# Mutants of a Minibinder for the Gilsonvirus Tail Assembly Chaperone

Target, the tail assembly chaperone from Gilsonvirus: MVEITAEQEKQSRDFVKAATLLAVHVHAVNEAIALNDMDLLKGSVEFGTEFSQKILAQVPEDIQMEVMLEVLAGAMGL

Starting binder, the first parent: SSDEYEARYQRVMAEASQGGLSEEEKEQLIIEALRILSDQIYELIKKAKEAMAKGDKEKADEYVQKLARAALRHIFLGQLLQ

This is the structural model for those sequences.
Amino acid sequence: MVEITAEQEKQSRDFVKAATLLAVHVHAVNEAIALNDMDLLKGSVEFGTEFSQKILAQVPEDIQMEVMLEVLAGAMGL
Amino acid sequence: SSDEYEARYQRVMAEASQGGLSEEEKEQLIIEALRILSDQIYELIKKAKEAMAKGDKEKADEYVQKLARAALRHIFLGQLLQ
């Protein structure tokens, strides 16, 4: 059994806070999709760069690389 | 459920990886994947918060790990639309 330290608890709270900000960005992207507005969709993705950076910084780098390679393989047929 | 969204996501991405698709067909599959990931993210945030409120550390950690993967997928797929 692994005890959660005060530092691990802070990291979990920081991740949930970042995930809440992510939910706002995800909602904006969904609204652009529902409106079938590709310009708004691309703008919403670009505007979310700050939230993306905050979320990426909280995830271990090896997990970030694993997911990036998974998405590229799927989306590009690699 | 998150597992159902995961299965749907994997099917859409498998279809997107097929040869013979136009750029528009791939774009629409990426948009469908983003839609699925959005629902998965909403559910995982809810489940992580519920597990934390119950003090269920093991479940909270499980949902947070799944949420991190879903969020990264959404970010990376969004970048591919640029």
């Amino acid at each position: 059994m692994v005890e959660i330290t005060a530092e691990q608890e802070k990291q979990s709270r920081d991740f949930v806070k970042a995930a809440t900000l992510l939910a706002v960005h995800v909602h904006a992207v969904n609204e652009a999709i529902a409106l079938n507005d590709m310009d708004l969709l691309k703008g919403s993705v670009e505007f979310g760069t700050e939230f993306s950076q905050k979320i990426l910084a909280q995830v271990p780098e090896d997990i970030q690389m694993e997911v990036m390679l998974e998405v590229l393989a799927g989306a590009m047929g690699l | 459920s998150s597992d159902e969204y995961e299965a749907r996501y994997q099917r859409v991405m498998a279809e997107a990886s097929q040869g013979g698709l136009s750029e528009e067909e791939k774009e629409q599959l990426i948009i469908e994947a983003l839609r699925i990931l959005s629902d998965q993210i909403y559910e995982l945030i809810k489940k992580a918060k519920e597990a934390m409120a119950k003090g269920d550390k093991e479940k909270a950690d499980e949902y947070v790990q799944k949420l991190a993967r879903a969020a990264l997928r959404h970010i990376f797929l969004g970048q591919l639309l640029q």

Every structure here, and the direction of every change in binding, comes from computation; no measurement has confirmed them.

## H74I and G78Y

What happens when two positions near the end of the binder's helix 3 both turn bulky and largely greasy, H74 to isoleucine and G78 to tyrosine? Predicted affinity falls, and the parent stays as it is. In the parent, H74 lies against target V26 and V29, while G78 only grazes V45. I74 keeps V26, swaps V29 for L22, and Y78 reaches H25 and V26. Nearby, binder Y42 lets go of V26. New contacts clearly don't guarantee a gain, and these don't show which edit does the harm.

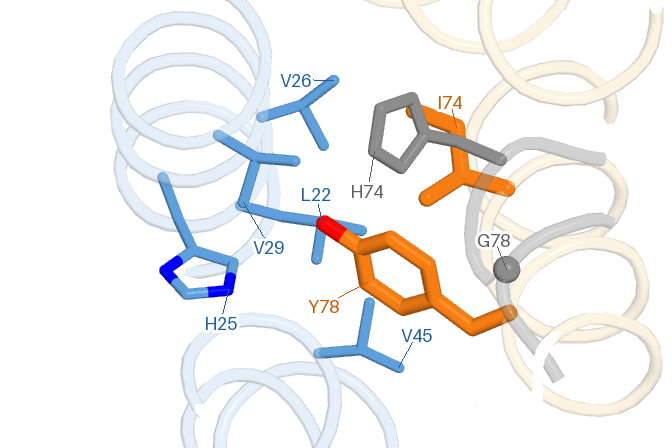
Close-up of H74I and G78Y, old side chains gray and new ones orange, with target L22, H25, V26, V29 and V45 in blue. Each close-up shows one of several predicted models, with close polar atoms joined by dashes; the text counts only contacts that most of the models share.

## S38W and I45M

Can the middle of helix 2 take a much larger side chain at S38, along with a more flexible one at I45? By the model, this mutant is far less likely to bind, so the parent is kept. S38 hydrogen-bonds to target N30, and I45 rests on A19. In the mutant, neither new side chain settles into a position the model trusts. Tryptophan's size may be the trouble at 38, but the pair was tried together, so M45 may share the blame.

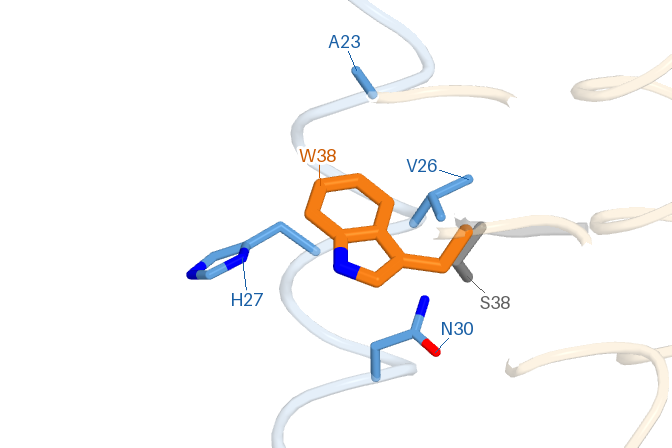
Close-up of S38W, with target A23, V26, H27 and N30.

## M13W and Y42L

Suppose helix 1 gains a large aromatic at M13 while helix 2 loses one at Y42. Does the trade pay? It is predicted to be harmless but no better, and the parent remains. M13 touches target G74 and A75; W13 keeps G74, adds V71, and its side chain hydrogen-bonds to the backbone of E70. L42 holds on to V26, where Y42 sat, and also meets A23 and H27. Against that, S17 loses its backbone hydrogen bond with G74. Gains and losses may roughly cancel.

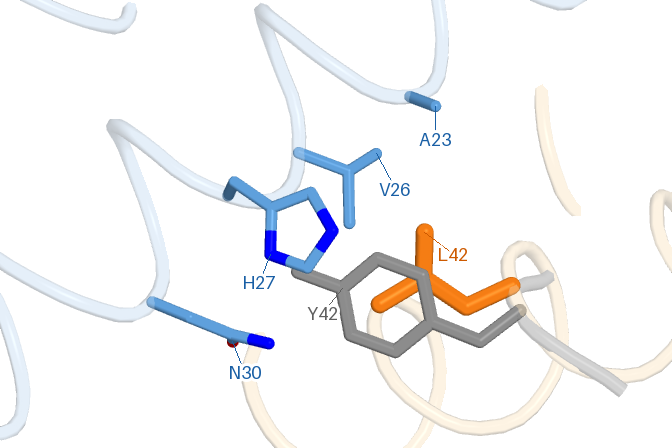
Close-up of Y42L, with target A23, V26, H27 and N30.

## H74G and G78A

What if position 74 in helix 3 is stripped to glycine, while G78 grows only to alanine? The mutant ranks far lower, and the parent carries on unchanged. H74's contacts with target V26 and V29 vanish, and A78 finds no lasting partner. The hydrogen bond from S38 to N30 goes too. Glycine has no side chain to cover the target's valines, which probably accounts for much of the drop, though G78A was never tested apart from it.

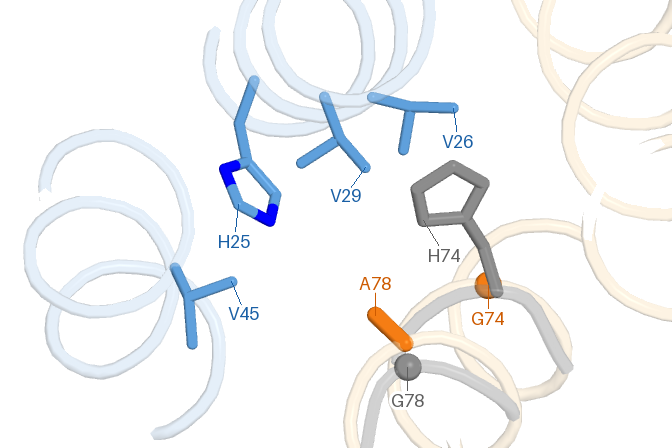
Close-up of H74G and G78A, with target H25, V26, V29 and V45.

## A16L and S38A

Now helix 1 gets a larger greasy residue at A16, and helix 2 gives up a hydroxyl at S38. Which way does the ranking move? Predicted affinity increases, and both edits are carried into the new parent. A16 had only brushed target G74 and A75; L16 sits firmly against them. A38 gives up the hydrogen bond to N30 and merely skims V26 and N30. So the loss of that bond is at least affordable in this pairing, but the pair alone can't say which edit helps.

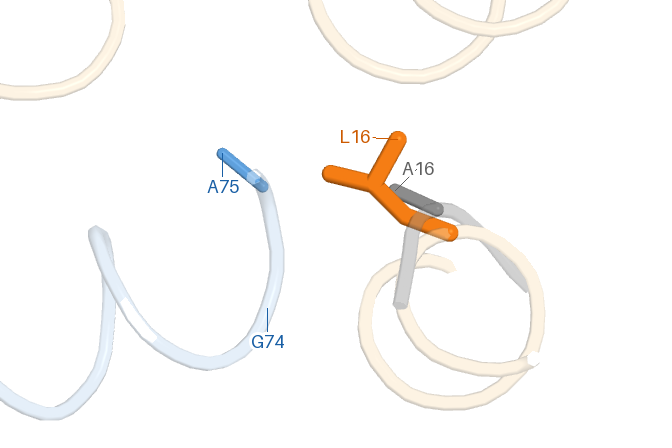
Close-up of A16L, with target G74 and A75.

## A38V and L72I

Would a slightly fuller side chain at A38 in helix 2, plus a reshaped one at L72 in helix 3, improve the new parent? The mutant ranks lower, and neither edit is kept. V38 does gain firmer contact with target V26 and N30, yet binder I41 loses L22 and V26, and Y42 loses V26 as well. I72 keeps L56, V59 and V67 but drops Q64. One possible reading is that the bulk at 38 gains its contacts at its neighbors' expense.

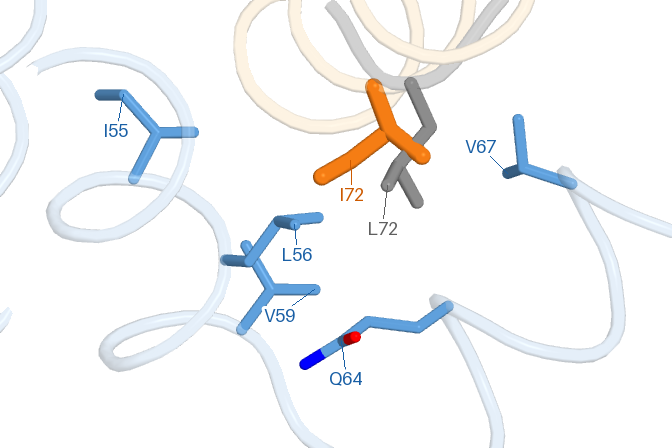
Close-up of L72I, with target I55, L56, V59, Q64 and V67.

## L16F and Y42V

If leucine is accepted at 16 in helix 1, is phenylalanine, with Y42 in helix 2 cut down to valine at the same time? Predicted affinity holds about level, so the parent stays. F16 meets the same target residues as L16, G74 and A75. V42 loses Y42's hold on V26 and just grazes H27. Elsewhere, binder K49 gains V16 and a hydrogen bond to T20, while M13 and S17 lose contacts with G74. The mixed changes fit a level result without proving its cause.

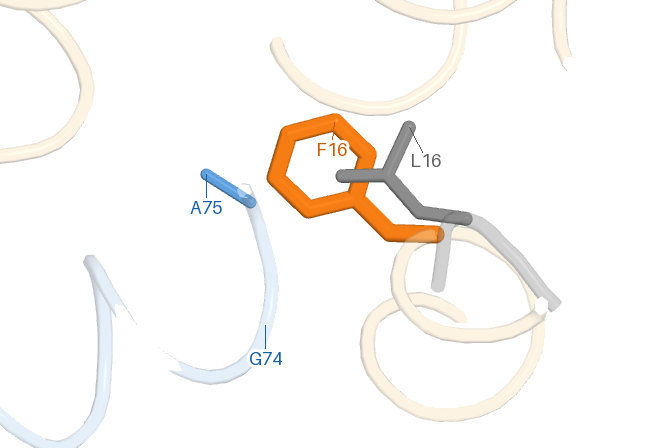
Close-up of L16F, with target G74 and A75.

## A68P

What does a single proline do in the middle of helix 3, at A68? It is predicted to be very harmful, and the parent is kept. Oddly, P68 makes more of target V59 than A68 did. The losses lie elsewhere: E27 leaves M38, R35 leaves I33, and K49 leaves F15. Proline fits poorly inside a helix, so a disturbed binder is the likeliest explanation, whatever the local contact gains.

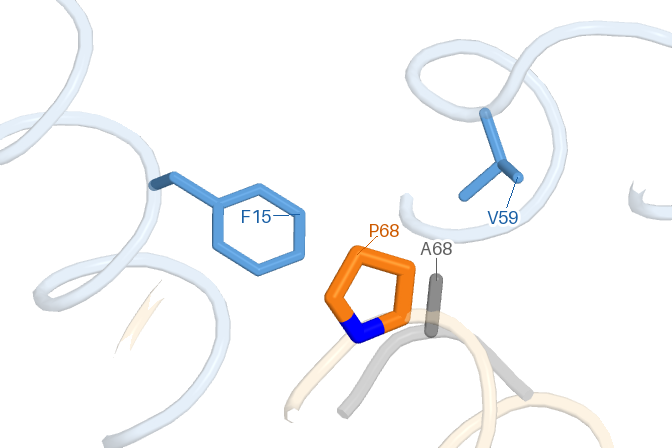
Close-up of A68P, with target F15 and V59.

## L16A

How much does the parent owe to L16? Putting alanine back there, in helix 1, tests it. The ranking scarcely moves, and the parent keeps its leucine. A16 only skims target G74 and A75, although binder M13 picks up A75. This mutant is the starting design with S38A alone, so its level result suggests that the earlier gain came mostly from S38A rather than A16L.

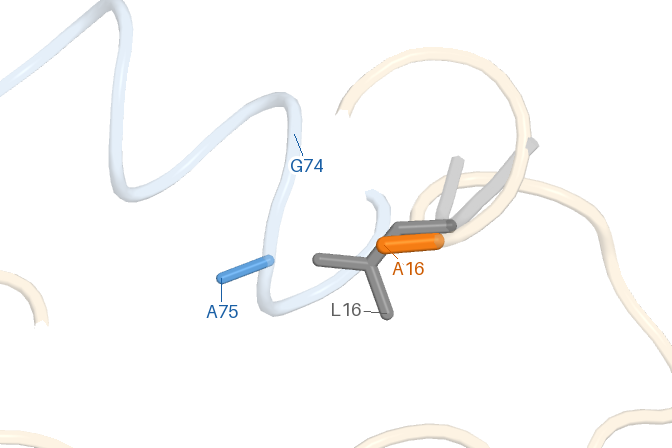
Close-up of L16A, with target G74 and A75.

## A38M and Q82N

Can position 38 in helix 2 take a long, flexible methionine, while Q82, in the loop at the binder's end, is shortened to asparagine? The mutant is predicted to be neither better nor worse, and the parent stands. M38 lies on target V26 and N30, but I41 again loses L22 and V26, and Y42 loses V26. N82 gives up the side-chain hydrogen bond to the backbone of K42 and only brushes K42, V45 and E46. That bond seems dispensable, unless M38 is making up for it.

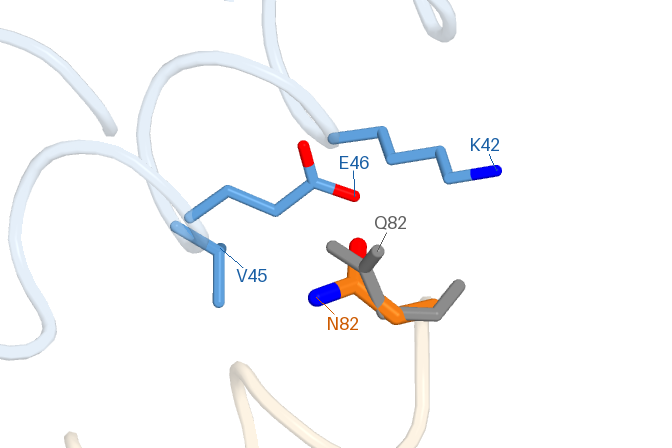
Close-up of Q82N, with target K42, V45 and E46.

## A48V and L72N

What if helix 2 gains a little bulk at A48 while L72, in helix 3, becomes polar? Predicted affinity decreases, and both edits are dropped. V48 stays on target F15, just as A48 did. N72 keeps L56, Q64 and V67 but loses V59. A polar side chain is a poor match for a mostly greasy patch, which makes L72N the likelier culprit, though the two weren't separated.

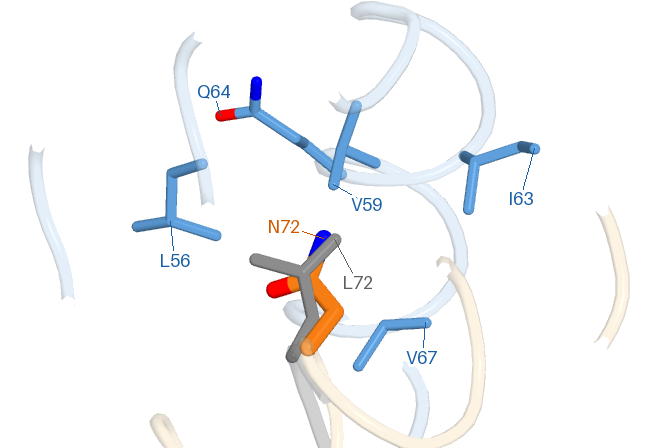
Close-up of L72N, with target L56, V59, I63, Q64 and V67.

## S17L and L81Y

Does a greasy residue suit S17 in helix 1, with an aromatic replacing L81 near the end of helix 3? This mutant is less likely to bind, by the model, and the parent remains. S17 touches target G74 and shares a backbone-to-backbone hydrogen bond with it; L17 has neither and leans on A73 instead. Y81 keeps L41 and adds M38. The lost contacts with G74 may matter, but L81Y can't be cleared.

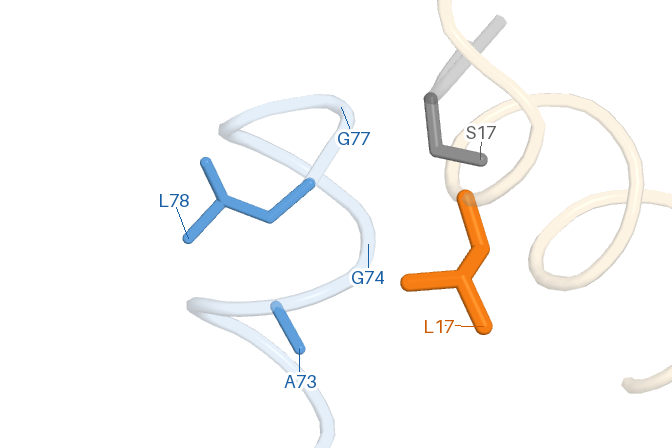
Close-up of S17L, with target A73, G74, G77 and L78.

## K26L

At K26, near the start of helix 2, a charged side chain gives way to a greasy one. What follows? The mutant ranks far higher, and L26 joins the parent. The contacts explain little of this. K26 had no lasting partner, and L26 merely grazes target A75, while L16 loses G74 and A75. Farther off, K49 gains V16 and a hydrogen bond to T20, and M52 reaches R13. Leucine may simply suit a spot near A75 better than a charge does.

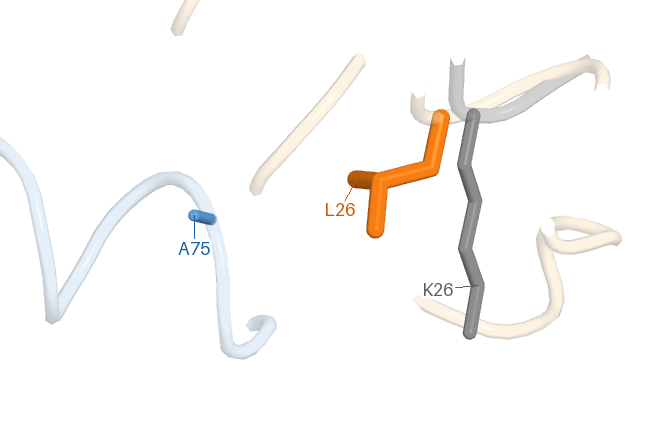
Close-up of K26L, with target A75.

## H74F and G78E

Back to helix 3: what if H74 becomes a greasy aromatic and G78 a negatively charged residue? Predicted affinity rises, and both edits are carried forward. F74 covers the same target residues as H74, V26 and V29. E78 does something new, hydrogen-bonding to H25 while also lying against it and V45. An acid beside a histidine is a plausible match, but credit belongs to the pair.

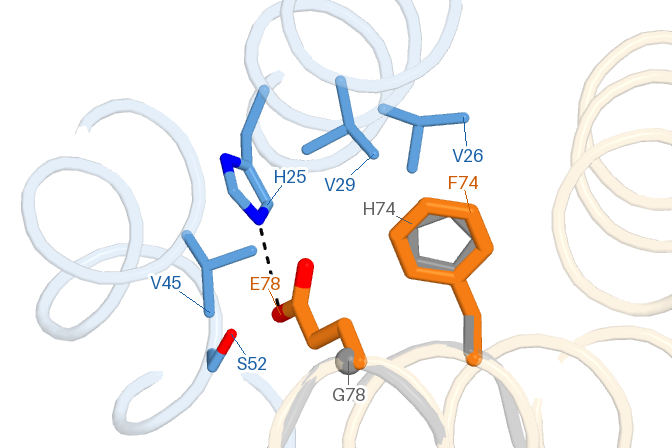
Close-up of H74F and G78E, with target H25, V26, V29, V45 and S52.

## L72F

Would a larger aromatic at L72, in the middle of helix 3, fill its site better? On its own, this edit is predicted to be harmful, so L72 stays. F72 touches target L56 and M68 as well as V59, Q64 and V67, but loses I63. Around it, R69 leaves V67, R73 trades V71 for V67, and F76 leaves L56. The ring may be too big to fit without shifting its neighbors.

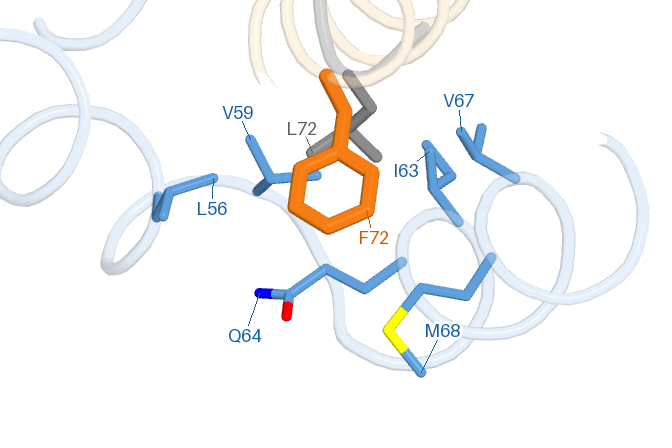
Close-up of L72F, with target L56, V59, I63, Q64, V67 and M68.

## Y42A and I45N

How does helix 2 fare with Y42 cut to alanine and I45 made polar? The mutant ranks lower, and the parent is unchanged. Y42 lies on target A23 and V26, and its side chain hydrogen-bonds to the backbone of H27; A42 keeps none of this. N45 swaps I45's contact with A19 for a hydrogen bond to T20. Lost greasy cover is a reasonable explanation, shared between two edits.

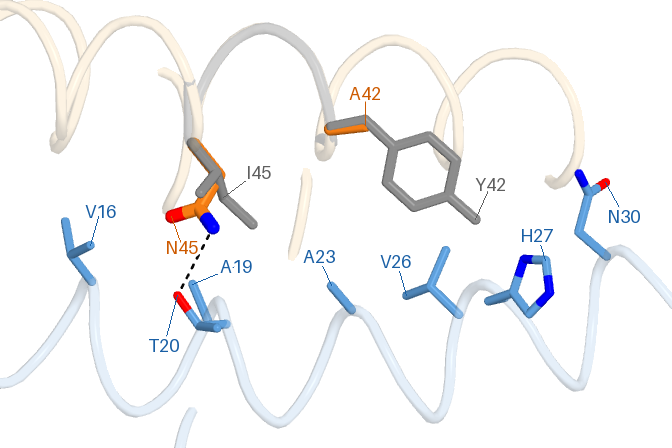
Close-up of Y42A and I45N, with target V16, A19, T20, A23, V26, H27 and N30.

## What this target wants from a binder

The overall best design is the last parent, carrying A16L, K26L, S38A, H74F and G78E. It is predicted to bind far better than the start.

Final binder: SSDEYEARYQRVMAELSQGGLSEEELEQLIIEALRILADQIYELIKKAKEAMAKGDKEKADEYVQKLARAALRFIFLEQLLQ

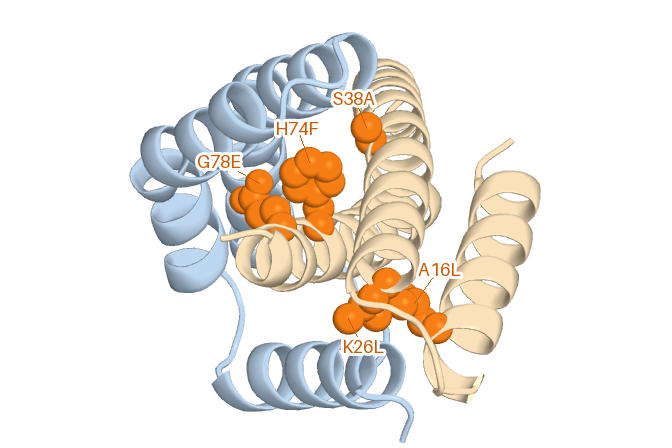
The whole complex, target pale blue and binder pale orange, with the side chains that differ from the start as orange spheres.

The predictions favor greasy cover from helices 2 and 3. Position 72 carries much of it, against target V59, I63, Q64 and V67, and leucine is the one to keep: phenylalanine alone ranks lower, as do isoleucine and asparagine in pairs. At 74, phenylalanine over V26 and V29 looks best and glycine worst, while 78 seems to suit an acid near H25; both lessons rest on paired edits.

In helix 2, position 38 favors small alanine. Valine and tryptophan appear in lower-ranked pairs, though methionine is tolerated in one. Position 42 accepts leucine or valine in level pairs, but alanine, alongside I45N, looks risky. Keeping isoleucine at 45 is the cautious choice. Leucine at 26 is strongly favored, for reasons the contacts leave open.

In helix 1, position 16 is forgiving: alanine, leucine and phenylalanine rank about alike. S17, beside G74, is best left alone. Above all, avoid proline at 68, inside helix 3.